# Tuning a minibinder against a Vibrio DNA transformation protein

The starting design was a 65-residue minibinder that lay against a DNA transformation protein from Vibrio, using a helix and a strand.

Target sequence: MFGGFGLFKDKIMFALVHKEHIYFRFDDASQHTFEPEALIRFTYKKSGSITNTQYFTHESFKSNTALVLEHAQNALIRAEQRKQSSRVSFNEQRIKDLPNMTYNMEIMLKKSGVDSVTALKRLGALQSFVRLKKQFPEIGDKAVLSIQGAISGRHSAVLAKSERSKLLRLVKAI

Starting binder: NLIEELKELLKEAAESGNEAMLILVNIQYVLAKMKEEKKKKKRKRRRIYFYSPKFGLEVEFMEFN

Predicted structure:
Amino acid sequence: MFGGFGLFKDKIMFALVHKEHIYFRFDDASQHTFEPEALIRFTYKKSGSITNTQYFTHESFKSNTALVLEHAQNALIRAEQRKQSSRVSFNEQRIKDLPNMTYNMEIMLKKSGVDSVTALKRLGALQSFVRLKKQFPEIGDKAVLSIQGAISGRHSAVLAKSERSKLLRLVKAI
Amino acid sequence: NLIEELKELLKEAAESGNEAMLILVNIQYVLAKMKEEKKKKKRKRRRIYFYSPKFGLEVEFMEFN
Repeated sequence: MFGGFGLFKDKIMFALVHKEHIYFRFDDASQHTFEPEALIRFTYKKSGSITNTQYFTHESFKSNTALVLEHAQNALIRAEQRKQSSRVSFNEQRIKDLPNMTYNMEIMLKKSGVDSVTALKRLGALQSFVRLKKQFPEIGDKAVLSIQGAISGRHSAVLAKSERSKLLRLVKAI
Repeated sequence: NLIEELKELLKEAAESGNEAMLILVNIQYVLAKMKEEKKKKKRKRRRIYFYSPKFGLEVEFMEFN
């Protein structure tokens, strides 16, 4: 079991430090600015499967401080663009594209009657979780935090302690 | 030591309003802290928080299974 440090701007994660490497979040277009073998993807094992992330490091990051700063600033610009794009394209945005969300979580929410980002935001985290739990009783209570983060455009790890405690208390009362 | 020096630089960068410097020093601090935690094999887990309200920058420890 290994950990890392997330670096966040306005609750949006843009970088990760893991095993002494700095990784930045890229989109498909920004990945094309490098030779493919020069970028090293962060991956980890989740429930027996390899999870591919959009965080990448570069061999030159260890020795080139100016390059690191350049990529950190570019990752911040991309994070802001993702936040703005989400707001502009609200009705067309997929649940899987929200923070903390996956394709599997999107499918589970759809099967639970929460079939759009609009529905997710209208219901809020608690009511969405209630529907999710009813259909998938084995889901853990922490999923409510993932949904709250998704709705507010934040990684669940950066929710305020009081907000986390309130949500978990409400979920346990169900 | 290096961790304490970086903490002082973080304070200075946050106070100066130089966002680029704050980002760079934050990255260096996290890299150094990760290396320190690796060396202290019996050190209890601690969340490392840095927060600059002016720039909205934060650092938090995350676990991967």

All structures here were modeled, so every effect on binding is a prediction rather than a measurement.

The binder's second strand paired with the target's N-terminal stretch, forming backbone hydrogen bonds from Gly56, Glu58, Glu60, Met62 and Phe64 to target Asp10, Phe8, Gly6, Gly4 and Phe2, respectively. Its second helix laid hydrophobic side chains across target Phe5, Val17, Ile22 and Leu69. Binder Glu19 and Glu58 formed salt bridges with target Lys9 and Lys11, respectively.

Each mutant was built on the best design so far, called the baseline, and displaced it only if predicted to bind better.

## L57A and E60D

Introduced together, L57A and E60D lowered the predicted affinity. Binder Leu57 had rested against target Lys9, and Glu60 against target Phe8. Both replacements shorten the side chain and favor strands less, which may have weakened the pairing, but the mutant could not be placed reliably.

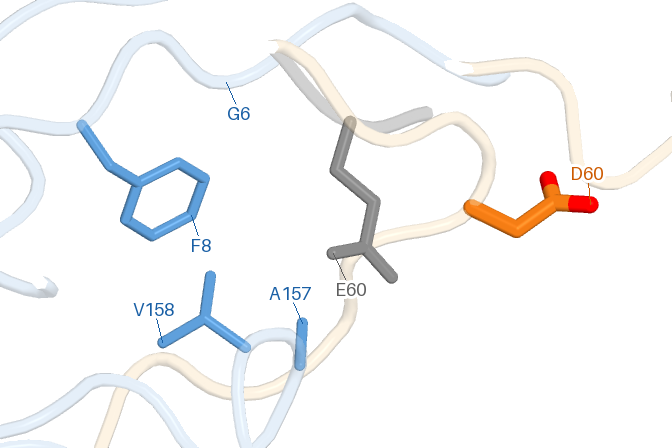
E60D near target Gly6 and Phe8, with the mutant laid onto the baseline pose; in close-ups, old side chains are gray, new ones orange and target residues blue. Dashes in these pictures mark polar contacts in a single prediction; a bond that most other predictions lack is treated as absent in the text.

## L57R and E58V

For the L57R and E58V mutant, computed affinity declined sharply. No dependable pose emerged. Arginine would bring positive charge toward target Lys9, while valine could not keep the salt bridge from binder Glu58 to target Lys11. Either could have contributed.

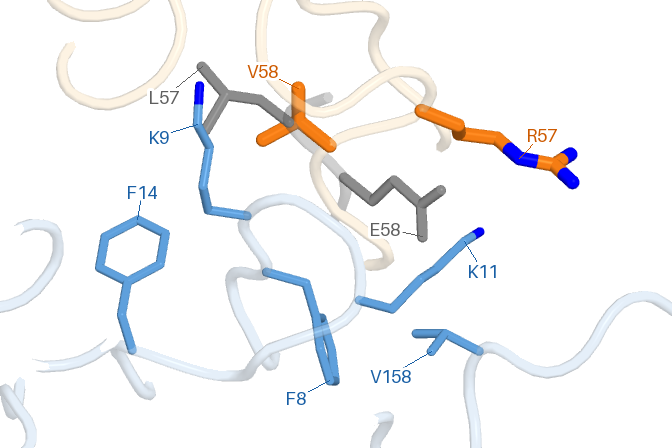
L57R and E58V laid onto the baseline pose near target Phe8, Lys9 and Lys11.

## I48L and F64L

According to the prediction, the I48L and F64L mutant bound about as well as the baseline. Binder position 48 made no lasting target contact with either residue. Leu64 kept target Phe42 and leaned on Phe2, but gave up the backbone bond to Phe2 and the packing against Gly3, Leu16, His18 and Tyr44. A smaller hydrophobic group apparently sufficed.

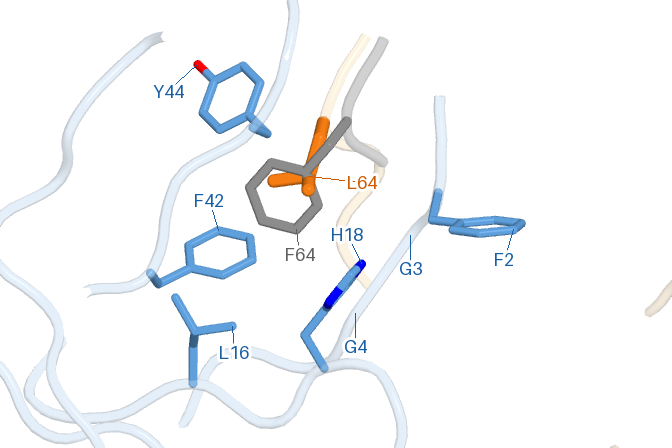
F64L among target Phe2, Leu16, His18, Phe42 and Tyr44.

## E63S

The model gave essentially unaltered binding for E63S. Binder Glu63 had only grazed target Met1, Phe2 and Gly3, and serine grazed just Gly3, so little seemed at stake. Nearby, binder Asn65 settled against target Met1, while Phe64 lost its backbone bond to target Phe2.

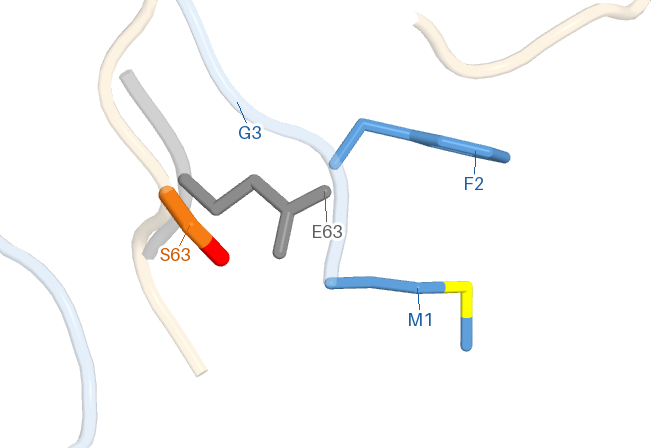
E63S beside target Met1, Phe2 and Gly3.

## K35N and L57K

The K35N and L57K mutant was expected to bind far less tightly. Its pose was uncertain. Binder Lys35 had lain against target Glu20, and asparagine removed that complementary charge. Lysine at 57, like arginine before it, may have been repelled by target Lys9.

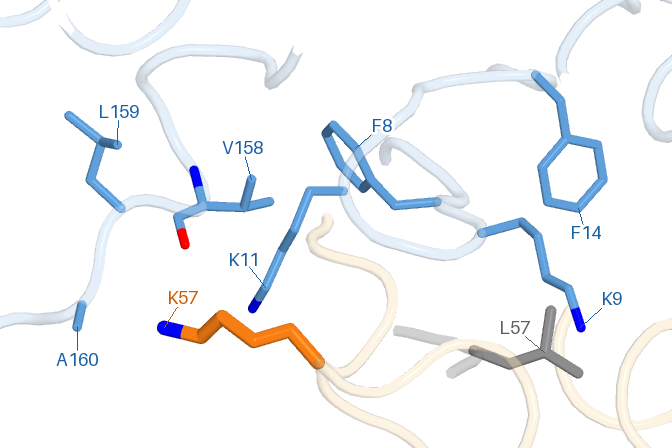
L57K laid onto the baseline pose near target Phe8, Lys9 and Phe14.

## E19R and M34R

With E19R and M34R, predicted binding was looser, and no convincing pose was found. The first replacement reversed the binder charge that had paired with target Lys9. The second put a charge where Met34 had covered target Gly4, Phe5 and Val17, a nonpolar patch probably ill suited to it.

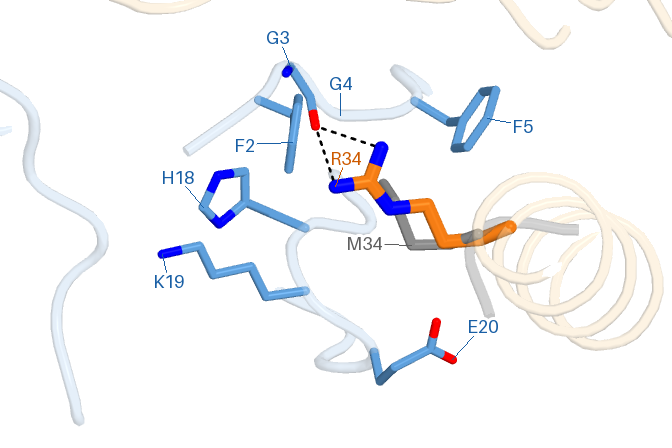
M34R near target Gly4, Phe5, His18 and Lys19.

## G56V and F64L

Together, G56V and F64L compromised the modeled affinity. The pose was unresolved, but F64L had been tolerated earlier, which points toward G56V. Binder Gly56 bonded to the backbone of target Asp10 at the start of the strand, where a branched residue may not fit the required geometry.

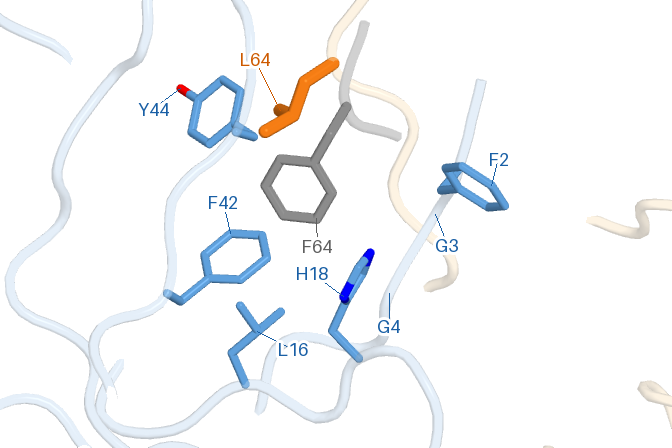
F64L laid onto the baseline pose near target Phe2, Phe42 and Tyr44.

## E58S and N65S

For the E58S and N65S mutant, predicted affinity improved, and it became the baseline. Binder Ser58 kept the backbone bond to target Phe8 but lost the packing and salt bridge with Lys11. Ser65 brushed target Met1, Lys45 and Lys46, as asparagine had. These contacts did not explain the gain, though they suggested that the salt bridge was dispensable.

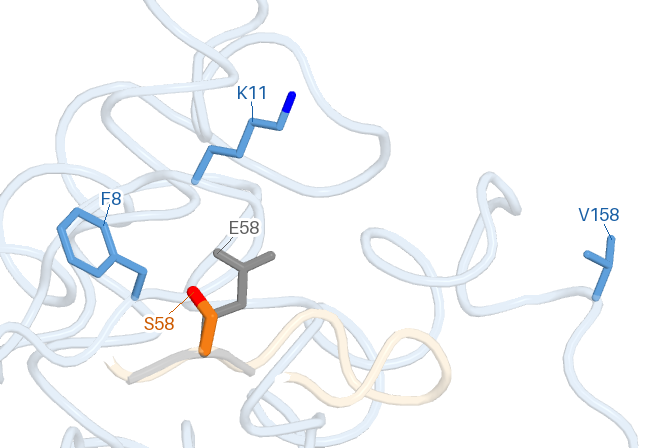
E58S beside target Phe8 and Lys11.

## L31D and V59Q

According to the prediction, the L31D and V59Q mutant bound far worse than the baseline. It had no reliable pose. Binder Leu31 had packed against target Val17 and Glu20, and Val59 against target Phe5. Both replacements made hydrophobic contact sites polar, and aspartate may also have been repelled by Glu20.

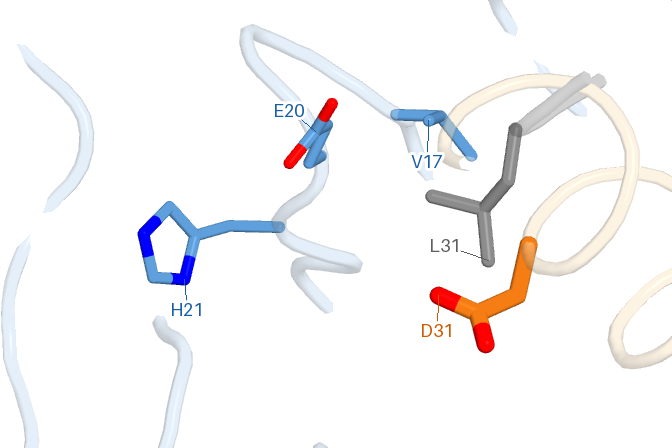
L31D near target Val17, Glu20 and His21.

## F61Y

The model gave improved binding for F61Y, which was carried forward. Binder Tyr61 retained target Gly3 and Phe5 and also reached Gly4, while binder Ile27 gained contact with target Phe24. Glycines leave the backbone exposed, and the slightly longer aromatic side chain probably covered that flat surface more fully.

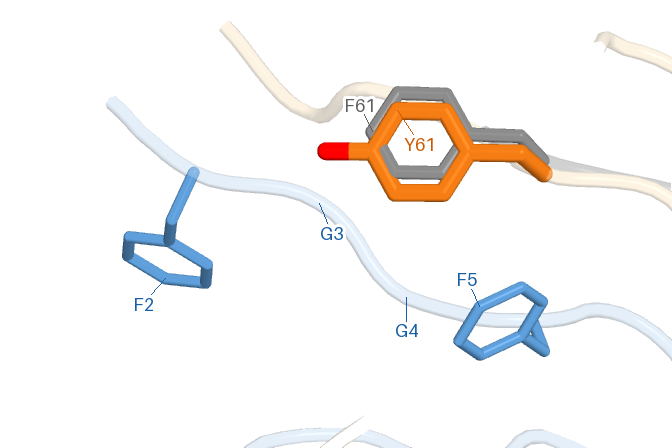
F61Y beside target Gly3, Gly4 and Phe5.

## E19R and E60Q

The E19R and E60Q mutant was expected to bind less tightly. Binder Gln60 preserved the backbone bond to target Gly6 and the packing against Phe8. Arg19 abandoned target Lys9 for a salt bridge with Glu80 and contact with Leu76, and binder Ile23 gained target Leu69. Both mutants containing E19R fared worse, hinting that the Lys9 pairing mattered, though neither isolated it.

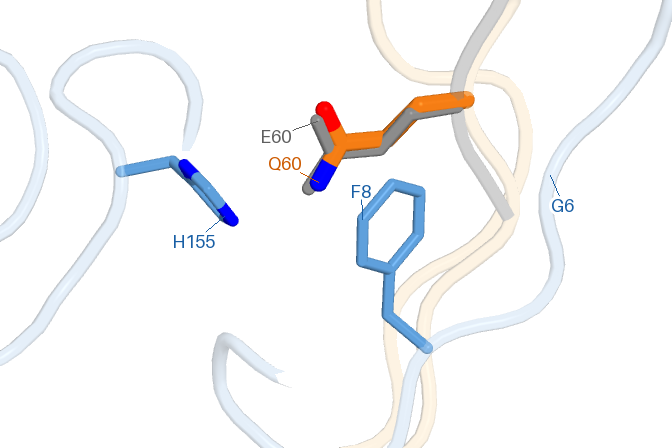
E60Q near target Gly6 and Phe8, with the baseline binder laid onto the new pose.

## S65N

With S65N, predicted binding stayed on par with the baseline, so serine remained. Either residue at the binder's tip only skimmed the target around Tyr44 and Lys46. Since this reversal cost nothing evident, E58S was probably behind the earlier paired gain.

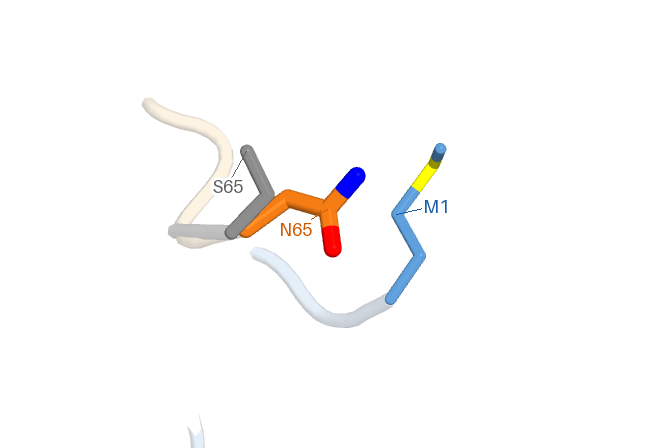
S65N near target Met1, with the baseline binder laid onto the new pose.

## G56E and F64Q

Introduced into the binder, G56E and F64Q greatly reduced the computed affinity. The mutant could not be positioned with confidence. Glutamate replaced the flexible glycine and put an acid near target Asp10. Glutamine removed the ring that had packed against target Leu16, Phe42 and Tyr44. Both ends of the strand may therefore have suffered.

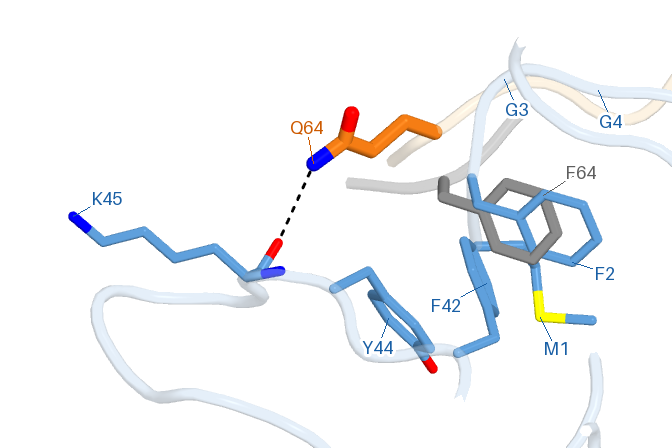
F64Q near target Phe2, Phe42 and Tyr44.

## Y61T

For the Y61T mutant, predicted affinity declined. Binder Thr61 still met target Phe5 but no longer covered Gly3 or Gly4. Binder Met62 gained target Phe5, while Phe64 lost target Leu16. Threonine suits strands, so its short reach was the likelier problem: modeled binding rose from threonine to phenylalanine to tyrosine, in step with coverage of the glycines.

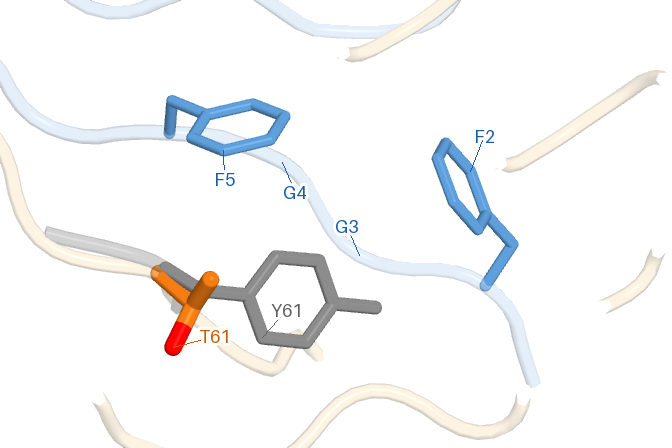
Y61T beside target Gly3, Gly4 and Phe5.

## K35H

According to the prediction, the K35H mutant bound much like the baseline. Histidine made only glancing contact with target Glu20, and binder Met62 lost its packing against target Gly6. Lysine thus seemed unnecessary here, which makes L57K the likelier cause of the earlier drop with K35N.

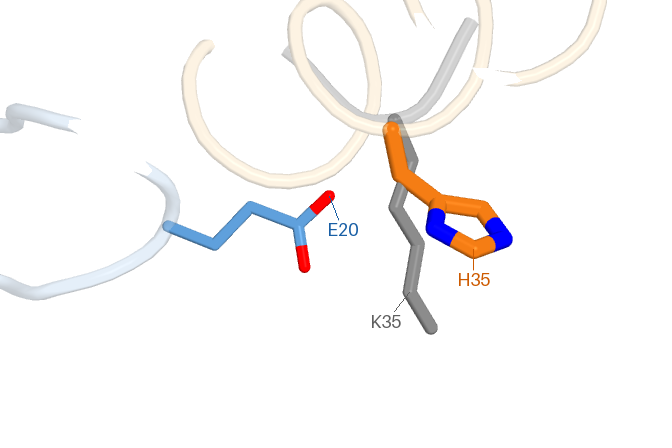
K35H near target Glu20, with the baseline binder laid onto the new pose.

## K33L and K38E

The model gave improved binding for K33L with K38E, and both entered the baseline. Binder Lys33 had hardly reached target Phe5, whereas leucine packed against it. Glu38 replaced a lysine that had grazed target Glu20, bringing like charges close. The new hydrophobic contact was the more plausible benefit, although the replacements were not tested separately.

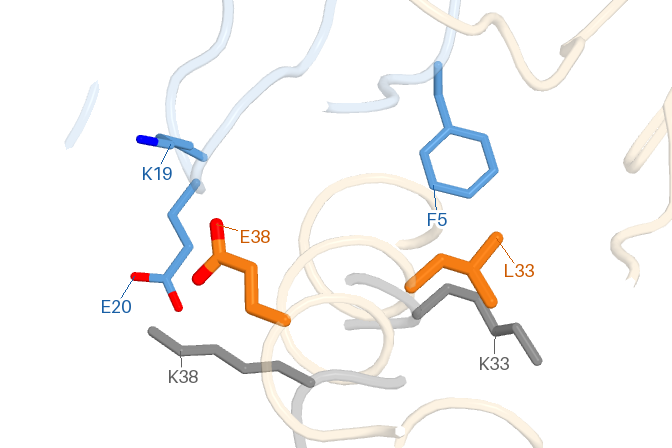
K33L and K38E near target Phe5, Lys19 and Glu20.

## N26L and L31F

The N26L and L31F mutant was expected to bind more tightly, and it became the baseline. Binder Phe31 kept target Val17 and Glu20 and extended to His21 and Ile22. Leu26 lightly touched target Leu7, where asparagine had made no stable contact. Binder Val30 also gained Leu7, while Ile27 lost target Phe24 and Val68. Fuller hydrophobic packing along this part of the helix may have outweighed those losses.

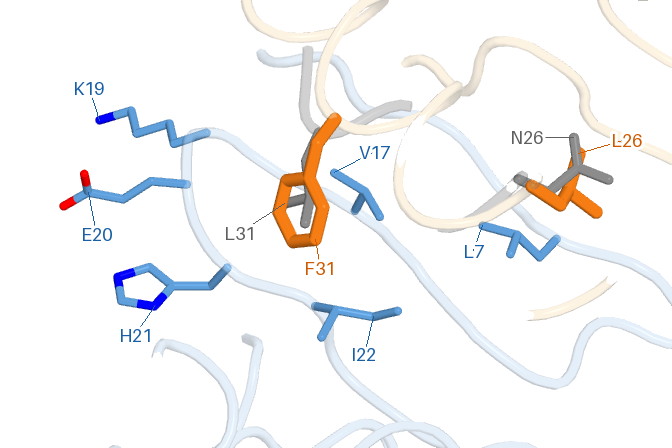
N26L and L31F near target Leu7, Val17, His21 and Ile22.

## Y49L and M62V

With Y49L and M62V, predicted binding was weaker. Binder position 49 still packed against target Phe5, and position 62 kept both target Phe8 and its backbone bond to Gly4. The smaller side chains may have fitted less snugly, but the unchanged partners offered no clear explanation.

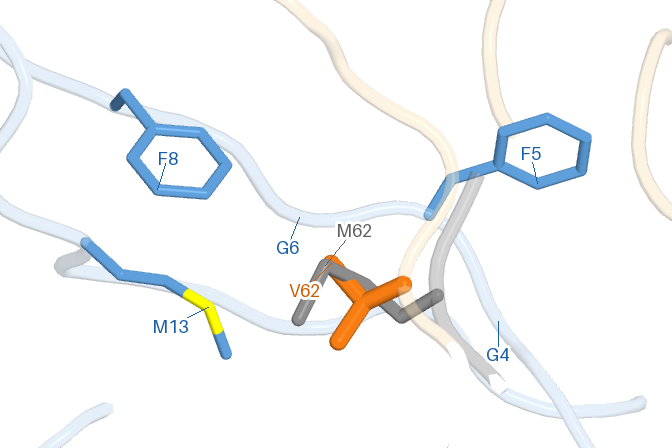
M62V near target Gly4, Gly6, Phe8 and Met13.

## R43P

Introduced into a binder loop, R43P left the modeled affinity about the same and was not kept. Neither residue made steady contact with the target, and the loop apparently tolerated proline. Binder Leu57 lost its packing against target Lys9 without evident cost.

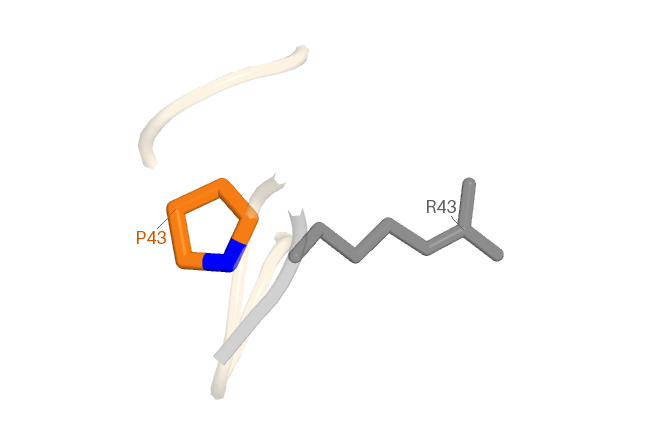
R43P, with no target residue close enough to be drawn.

## The final design

The best design carried N26L, L31F, K33L, K38E, E58S, F61Y and S65 from the N65S replacement. It was predicted to bind far better than the start, with a confidently modeled interface.

Final binder: NLIEELKELLKEAAESGNEAMLILVLIQYVFALMKEEEKKKKRKRRRIYFYSPKFGLSVEYMEFS

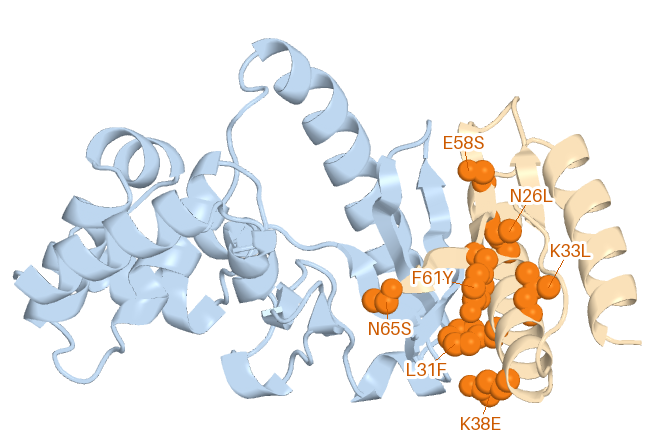
The final complex, with the target pale blue, the binder pale orange and side chains that differ from the start as orange spheres.

## What this target wants

The predictions favored a strand paired with the target backbone from Phe2 to Asp10, alongside a helix with a hydrophobic face. On the binder's strand, they favored glycine at 56, leucine at 57, a nonpolar residue at 59 and an aromatic ring at 61, preferably tyrosine, over target Gly3 to Phe5. Serine sufficed at 58, and position 64 accepted phenylalanine or leucine near target Phe42.

Target Phe5 was a hub, met by binder Val30, Leu33, Met34, Tyr49, Val59 and Tyr61. Elsewhere on the helix, the favored design placed Phe31 against target Val17 and Ile22, small or aliphatic residues at 20, 23 and 24 against target Leu69, and Glu19 opposite target Lys9. Binder positions 35, 43, 48, 63 and 65 tolerated at least one replacement each.

The predictions argued against a short side chain at 61. Less directly, because the evidence came from paired replacements, they also disfavored positive charge at 19 or 57, larger residues at 56, polar residues at 31, 34, 59 or 64, and shrinking Tyr49 and Met62 together.